# Varying a minibinder against a bacterial immunoglobulin-like domain

The starting design is a 64-residue minibinder that lays its third strand along a strand of the target and rests its second helix against a neighboring loop. The target is a bacterial spore germination immunoglobulin-like domain-containing protein from a Vulcanimicrobiota bacterium.

Target sequence: MLHRMGALALTALLPACASRLPDPPANLAVGLAALPAPRLEPNGAPPRILGMRFSSLDVRRGQRWSGAVVTGTNVASVEVRTNLFSINVPKRTPGRFSFELNVLDTPPIFVRAYSLRIIARNSAGTEYEEDLPFRIR

Starting binder: MIFEEVLKLGFDFEKADFTEEDAEQLLNELEKEFEVVDVFINEDGRLEIETINKEHGDPVSFFA

In silico complex, binder last:
């Protein structure tokens, strides 16, 4: 019984699980790639991130830093989060979120790598999350 | 000073080698760009500093 439930999950997913070296998410825009348009979605549909762009994922203290996230129109909130901070990313129009700030001139102990979590939520609180490597220098 | 002590207690100093001088520097830098609007223990039990960006009013939270 127990080996039947576990085995199908393991065989279907393990090439990705066996590697801790993630490919960039498909919804992360690189270079000059345009962000997609928001998608009209019913409120109860699962939240989706259709595209995102950041000015950098490797920032210096004091540097201007910005991000944009495009979602389904049912997304009520987008949070950009690490273990040190959270940005509740303002919604500009349905399905379009963006932020801009200067990176704090922090003490040197904060000069390190982080996991940047981009979390989209619908009004029911269902979440969709992307994780990106992020560094403050 | 009391506020700084609360922030110091909320940070994970053992994991980050975080000192009182580091906390003071962080608070000084934070207040240059952000206006603190609330400080509280959040639902996860962490110290949260709720701010708004002075330039454009966008909300940012910092955690200890």
């Amino acid at each position: 019984m127990l080996h039947r439930m576990g085995a199908l999950a393991l065989t279907a997913l393990l090439p990705a699980c066996a590697s801790r070296l993630p490919d960039p998410p498909a919804n992360l825009a690189v270079g000059l790639a345009a962000l997609p348009a928001p998608r009209l979605e019913p409120n109860g549909a699962p939240p989706r991130i259709l595209g995102m762009r950041f000015s950098s994922l490797d920032v210096r203290r004091g540097q201007r830093w910005s991000g944009a996230v495009v979602t389904g129109t049912n997304v009520a909130s987008v949070e950009v989060r690490t273990n040190l901070f959270s940005i509740n990313v303002p919604k500009r129009t349905p399905g379009r979120f963006s932020f801009e700030l200067n990176v704090l001139d922090t003490p040197p102990i904060f000069v390190r790598a982080y996991s940047l979590r981009i979390i989209a939520r619908n009004s029911a609180g269902t979440e969709y999350e992307e994780d990106l490597p992020f560094r403050i220098r | 000073m009391i506020f700084e002590e609360v922030l110091k207690l909320g940070f994970d100093f053992e994991k980050a080698d975080f000192t009182e001088e580091d906390a003071e520097q962080l608070l000084n830098e934070l207040e240059k760009e952000f206006e603190v609007v609330d400080v509280f223990i959040n639902e996860d039990g962490r110290l949260e500093i709720e701010t708004i960006n002075k330039e454009h009013g966008d909300p940012v939270s910092f955690f200890a």

The binder's S61 and F63 form backbone hydrogen bonds with target S86 and L84, while its helix lies along the target from N102 to P107. All structures and binding changes here are predicted by a computational model, not measured. Each variant mutates the working design, meaning the best binder so far, and is compared with it.

1. What happens with E to T at position 33 and F to V at position 62? E33 hydrogen-bonds to the backbone of target N102, and F62 lies against target F85 and L104. The pair is computed to be unfavorable. T33 only grazes target L104, and V62 hardly reaches target L84 and F85. Shorter side chains probably loosen the fit, though neither mutation can be blamed alone.

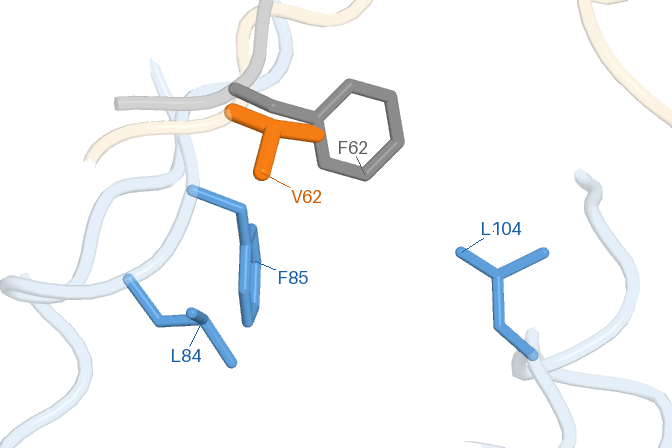
F to V at position 62, with the old side chain gray, the new one orange, and target L84, F85 and L104 blue. Only one of the repeated predictions is pictured each time, with dashes for its possible hydrogen bonds; the text goes by what most predictions agree on, which may be fewer bonds.

2. What does L to F at position 26 do? L26, in the second helix, touches target T106 and P107. The mutation is predicted to stabilize the complex greatly and enters the working design. F26 meets target T106 and F110, and its broad ring likely fills this hydrophobic patch more fully.

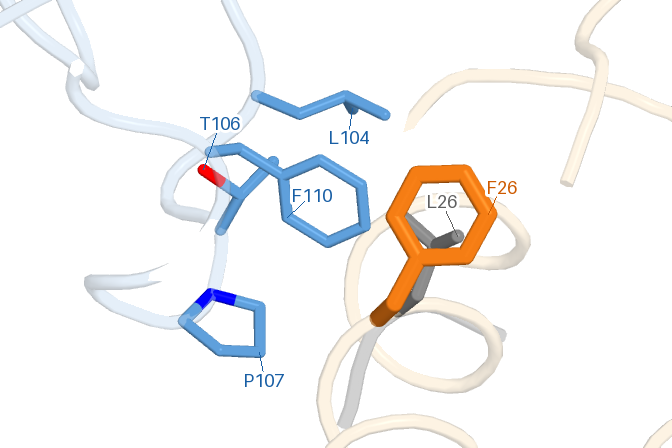
L to F at position 26, beside target L104, T106, P107 and F110.

3. How about V to I at position 36 with P to I at position 59? V36, in the first strand, has no lasting target contact, while P59, in the third, bonds backbone to backbone with target N88. This variant is predicted to destabilize the complex. I36 stays off the interface and I59 keeps the bond, so these contacts do not explain the result.

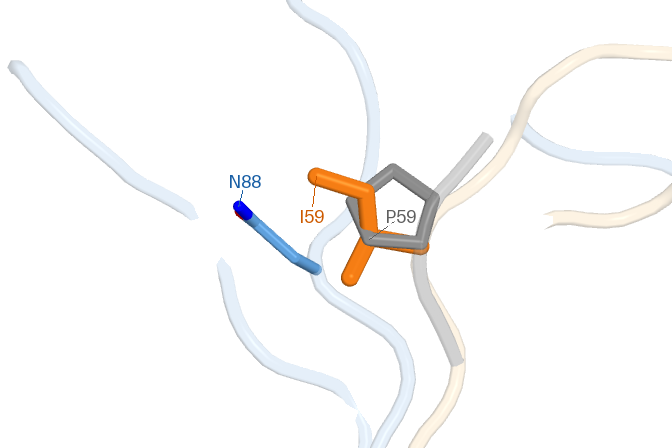
P to I at position 59, with target N88.

4. What comes of H to Y at position 56? This loop histidine hydrogen-bonds to the backbone of target E100. The change is computed to be unfavorable. Y56 leans on target E100 and L101, binder D58 takes over the backbone bond, and binder E55 loses its salt bridge to target R64. The larger ring may displace the loop.

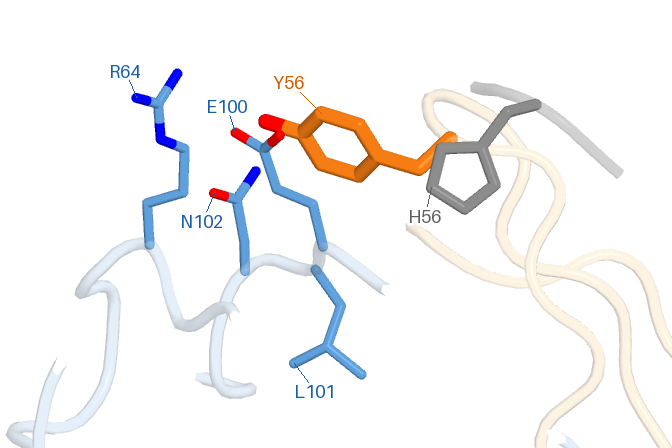
H to Y at position 56, near target R64, E100 and L101.

5. Does D to E at position 22 matter? In the working design, this helix residue touches target P107 and I109. Predicted binding is about the same, and D22 stays. E22 only brushes those residues, suggesting that close contact here contributes little.

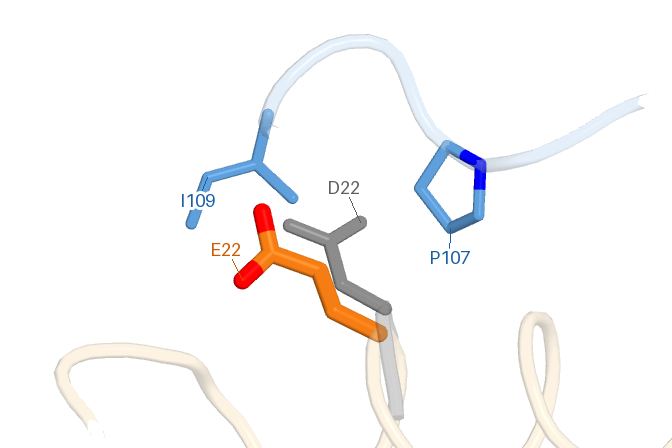
D to E at position 22, with target P107 and I109.

6. What follows from F to V at position 34? F34 reaches from the first strand to target L104. The mutation is computed to be strongly unfavorable. V34 makes no consistent target contact and is probably too small to fill the space the ring occupied.

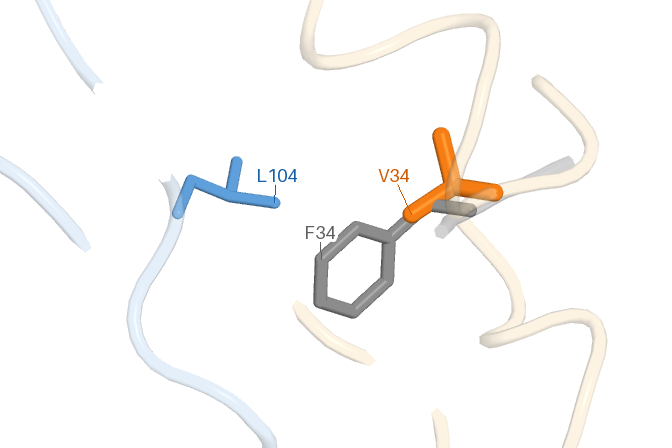
F to V at position 34, beside target L104.

7. How does F to I at position 26 fare? The ring sits against target T106 and F110. Replacing it is predicted to destabilize the complex. I26 still reaches target F110 but trades T106 for P107, so shape seems to matter as well as hydrophobicity.

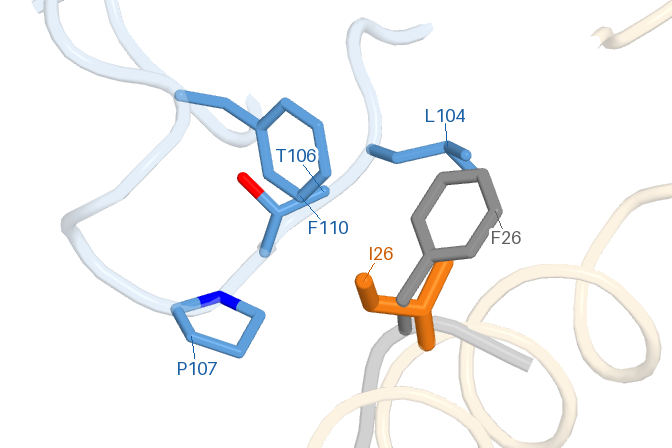
F to I at position 26, near target T106, P107 and F110.

8. What about F to M at position 34? Again the original ring touches target L104. The variant is computed to be roughly neutral, and F34 remains. Like valine, methionine has no persistent target contact, so losing that contact cannot alone explain valine's result. A large hydrophobic residue here may support the binder's own packing.

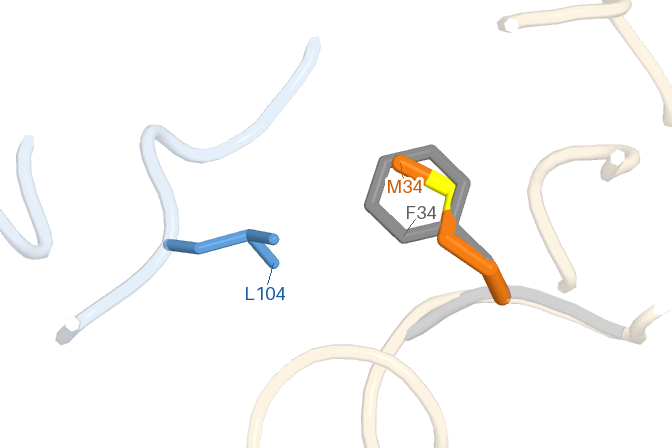
F to M at position 34, with target L104.

9. And F to R at position 34? This swaps the ring beside target L104 for a charged side chain. It is predicted to destabilize the complex severely. R34 finds no stable partner on the target, binder F18 loses target F110, and binder E55 loses its salt bridge to target R64. A charge in a hydrophobic spot plausibly disturbs the wider fit.

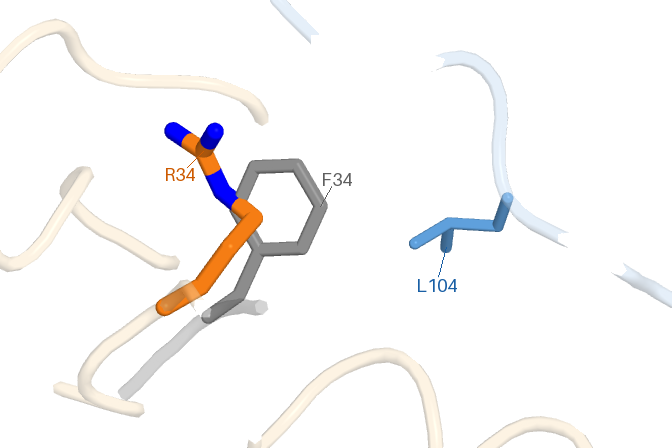
F to R at position 34, near target L104.

10. What does S to Q at position 61 change? S61 pairs with target S86 through the backbone. Computed binding hardly moves, and serine stays. Q61 keeps the pairing, as expected of a bond that does not use the side chain.

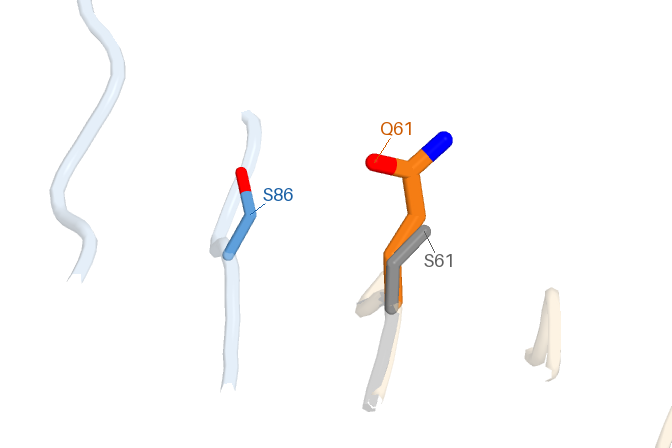
S to Q at position 61, beside target S86.

11. What if F to L at position 26 comes with S to H at position 61? F26 touches target T106 and F110, and S61 pairs with target S86. Together they are computed to be highly unfavorable, although both new residues keep the same partners. The second variant points to the lost ring as the likely cause, but H61 is never tested alone.

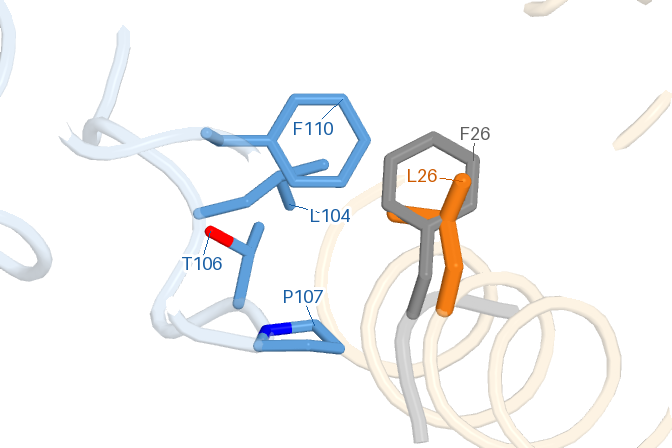
F to L at position 26, with target T106, P107 and F110.

12. How does F to R at position 63 turn out? This third-strand residue lies against target R81, L84, F85 and S86, with a backbone bond to L84. The mutation is predicted to destabilize the complex. R63 gives up those contacts and puts a positive charge near target R81, so lost packing and repulsion may both contribute.

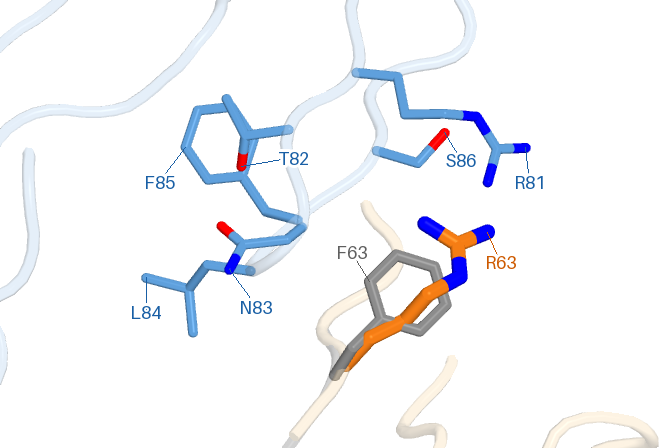
F to R at position 63, alongside target R81 through S86.

13. What happens with F to Q at position 18 and R to S at position 46? F18, in a loop, touches target I109 and F110, while R46, in the second strand, hydrogen-bonds to the backbone of target N83. Predicted stability is essentially unchanged, and neither mutation is kept. Both new residues lose steady touch with the target, which suggests the old contacts bring little net benefit.

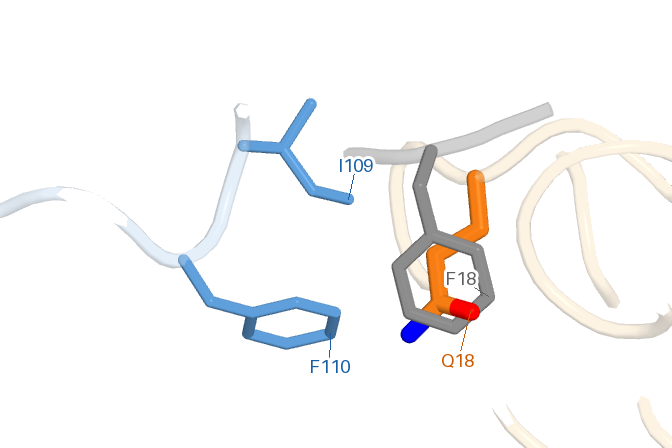
F to Q at position 18, near target I109 and F110.

14. What about F to I at position 18? The ring rests on I109 and F110 in a target helix. This mutation is computed to be favorable and joins the working design. I18 touches the same residues, so the contacts give no clear reason, though its compact shape may fit more comfortably.

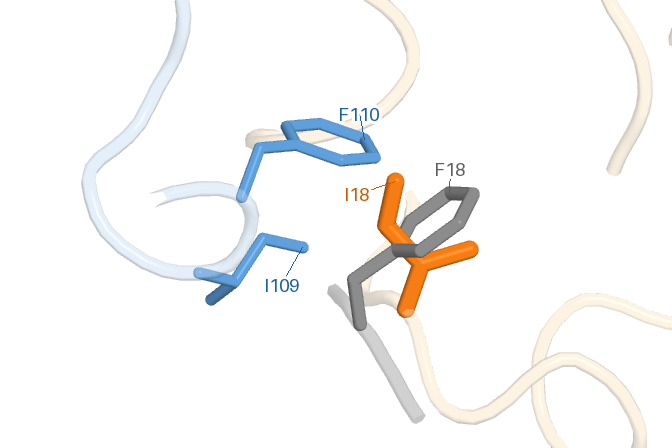
F to I at position 18, with target I109 and F110.

15. What comes of R to E at position 46 with D to S at position 58? R46 bonds to the backbone of target N83, and D58, in the third strand, touches target P90 and forms a salt bridge with target R92. The pair is computed to be about neutral and is not carried forward. Of those contacts only the one with P90 survives. The polar links may be dispensable, or offset by a new hydrogen bond from binder H56 to target R64.

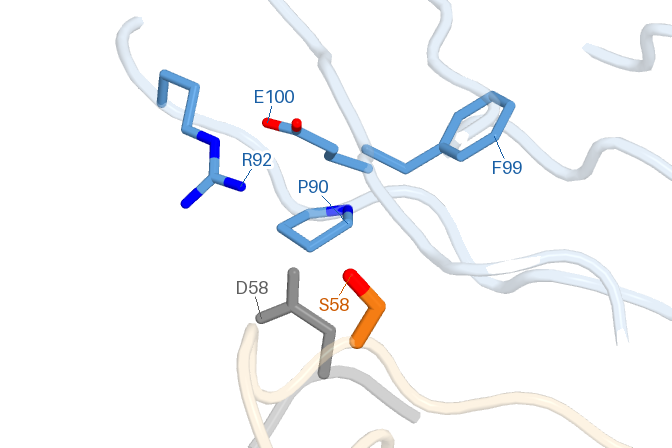
D to S at position 58, near target P90, R92, F99 and E100.

16. How does D to A at position 58 fare? The aspartate again starts against target P90 and R92. Modelled binding stays about level, and D58 remains. A58 touches P90 without the salt bridge, and binder H56 again bonds to target R64. The bridge appears optional, perhaps because water competes for such charges.

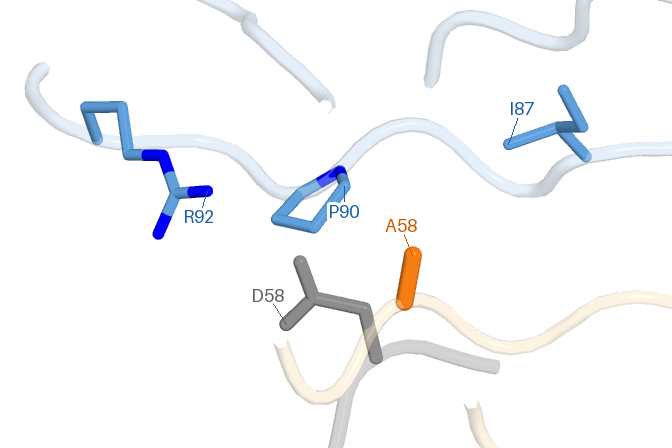
D to A at position 58, with target I87, P90 and R92.

17. What does F to K at position 63 do? The ring covers target R81 and L84 through S86. The change is predicted to destabilize the complex sharply. K63 touches target S86 and makes its backbone bond there instead of at L84, while binder V60 and F62 lose target I87 and F85, respectively. The strand seems to slip without its aromatic anchor.

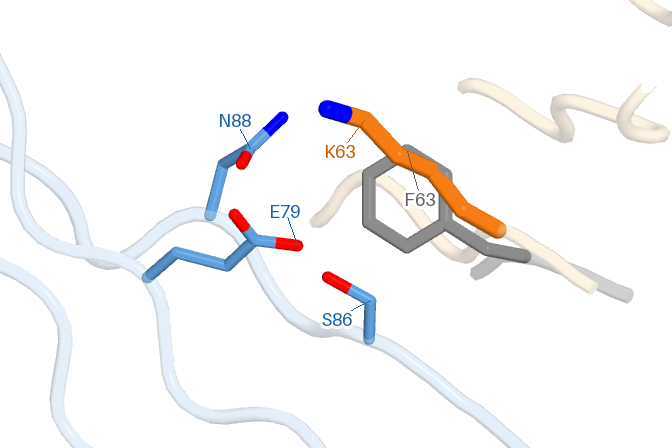
F to K at position 63, with the old binder laid onto the new pose near target E79, S86 and N88.

18. What follows from H to D at position 56 with A to L at position 64? H56 bonds to the backbone of target E100, and A64, ending the third strand, has no regular target contact. The pair is computed to be strongly favorable, and both are kept. D56 only skims target E100, L64 reaches target F110, and binder F26 gains target L84. Added hydrophobic packing is a plausible cause, but neither mutation is tested alone.

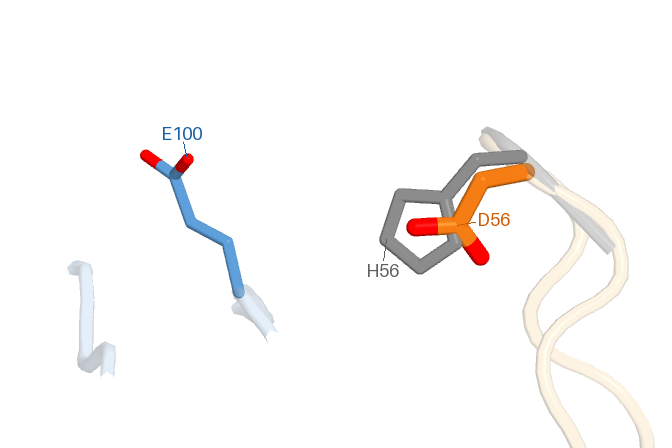
H to D at position 56, beside target E100.

The best design overall carries F to I at position 18, L to F at position 26, H to D at position 56 and A to L at position 64. It is predicted to bind far better than the start, with a confidently modelled interface.

Final binder: MIFEEVLKLGFDFEKADITEEDAEQFLNELEKEFEVVDVFINEDGRLEIETINKEDGDPVSFFL

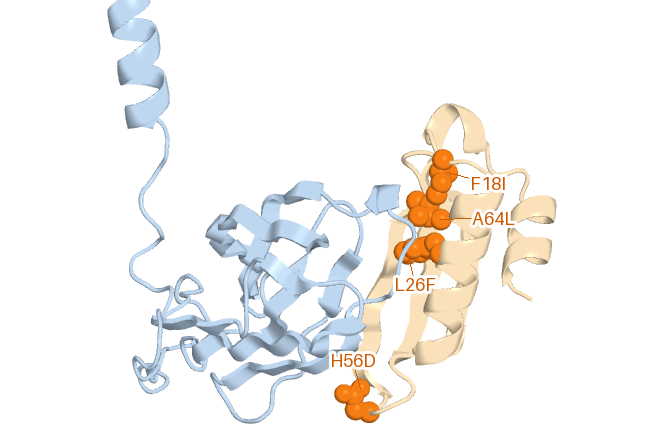
The whole final complex, with the target pale blue, the binder pale orange, and side chains that differ from the start as orange spheres.

For this target, the predictions favor a paired strand beside a well-filled hydrophobic patch. The binder's P59, S61 and F63 supply backbone bonds to target N88, S86 and L84, while its V60 and F62 add nonpolar packing. Position 63 does best with phenylalanine, as does position 26, where the ring meets target L84, L104, T106 and F110. Position 34 needs hydrophobic bulk, from phenylalanine or methionine. Near target F110, isoleucine is preferred at position 18, and leucine at 64 is favored at least when paired with aspartate at 56.

Binder positions 22, 46, 58 and 61 appear more tolerant. The predictions argue against positive charge at 34 or 63, valine at 34, leucine or isoleucine at 26, and tyrosine at 56. They also disfavor shortening 33 and 62 together, or placing isoleucine at both 36 and 59.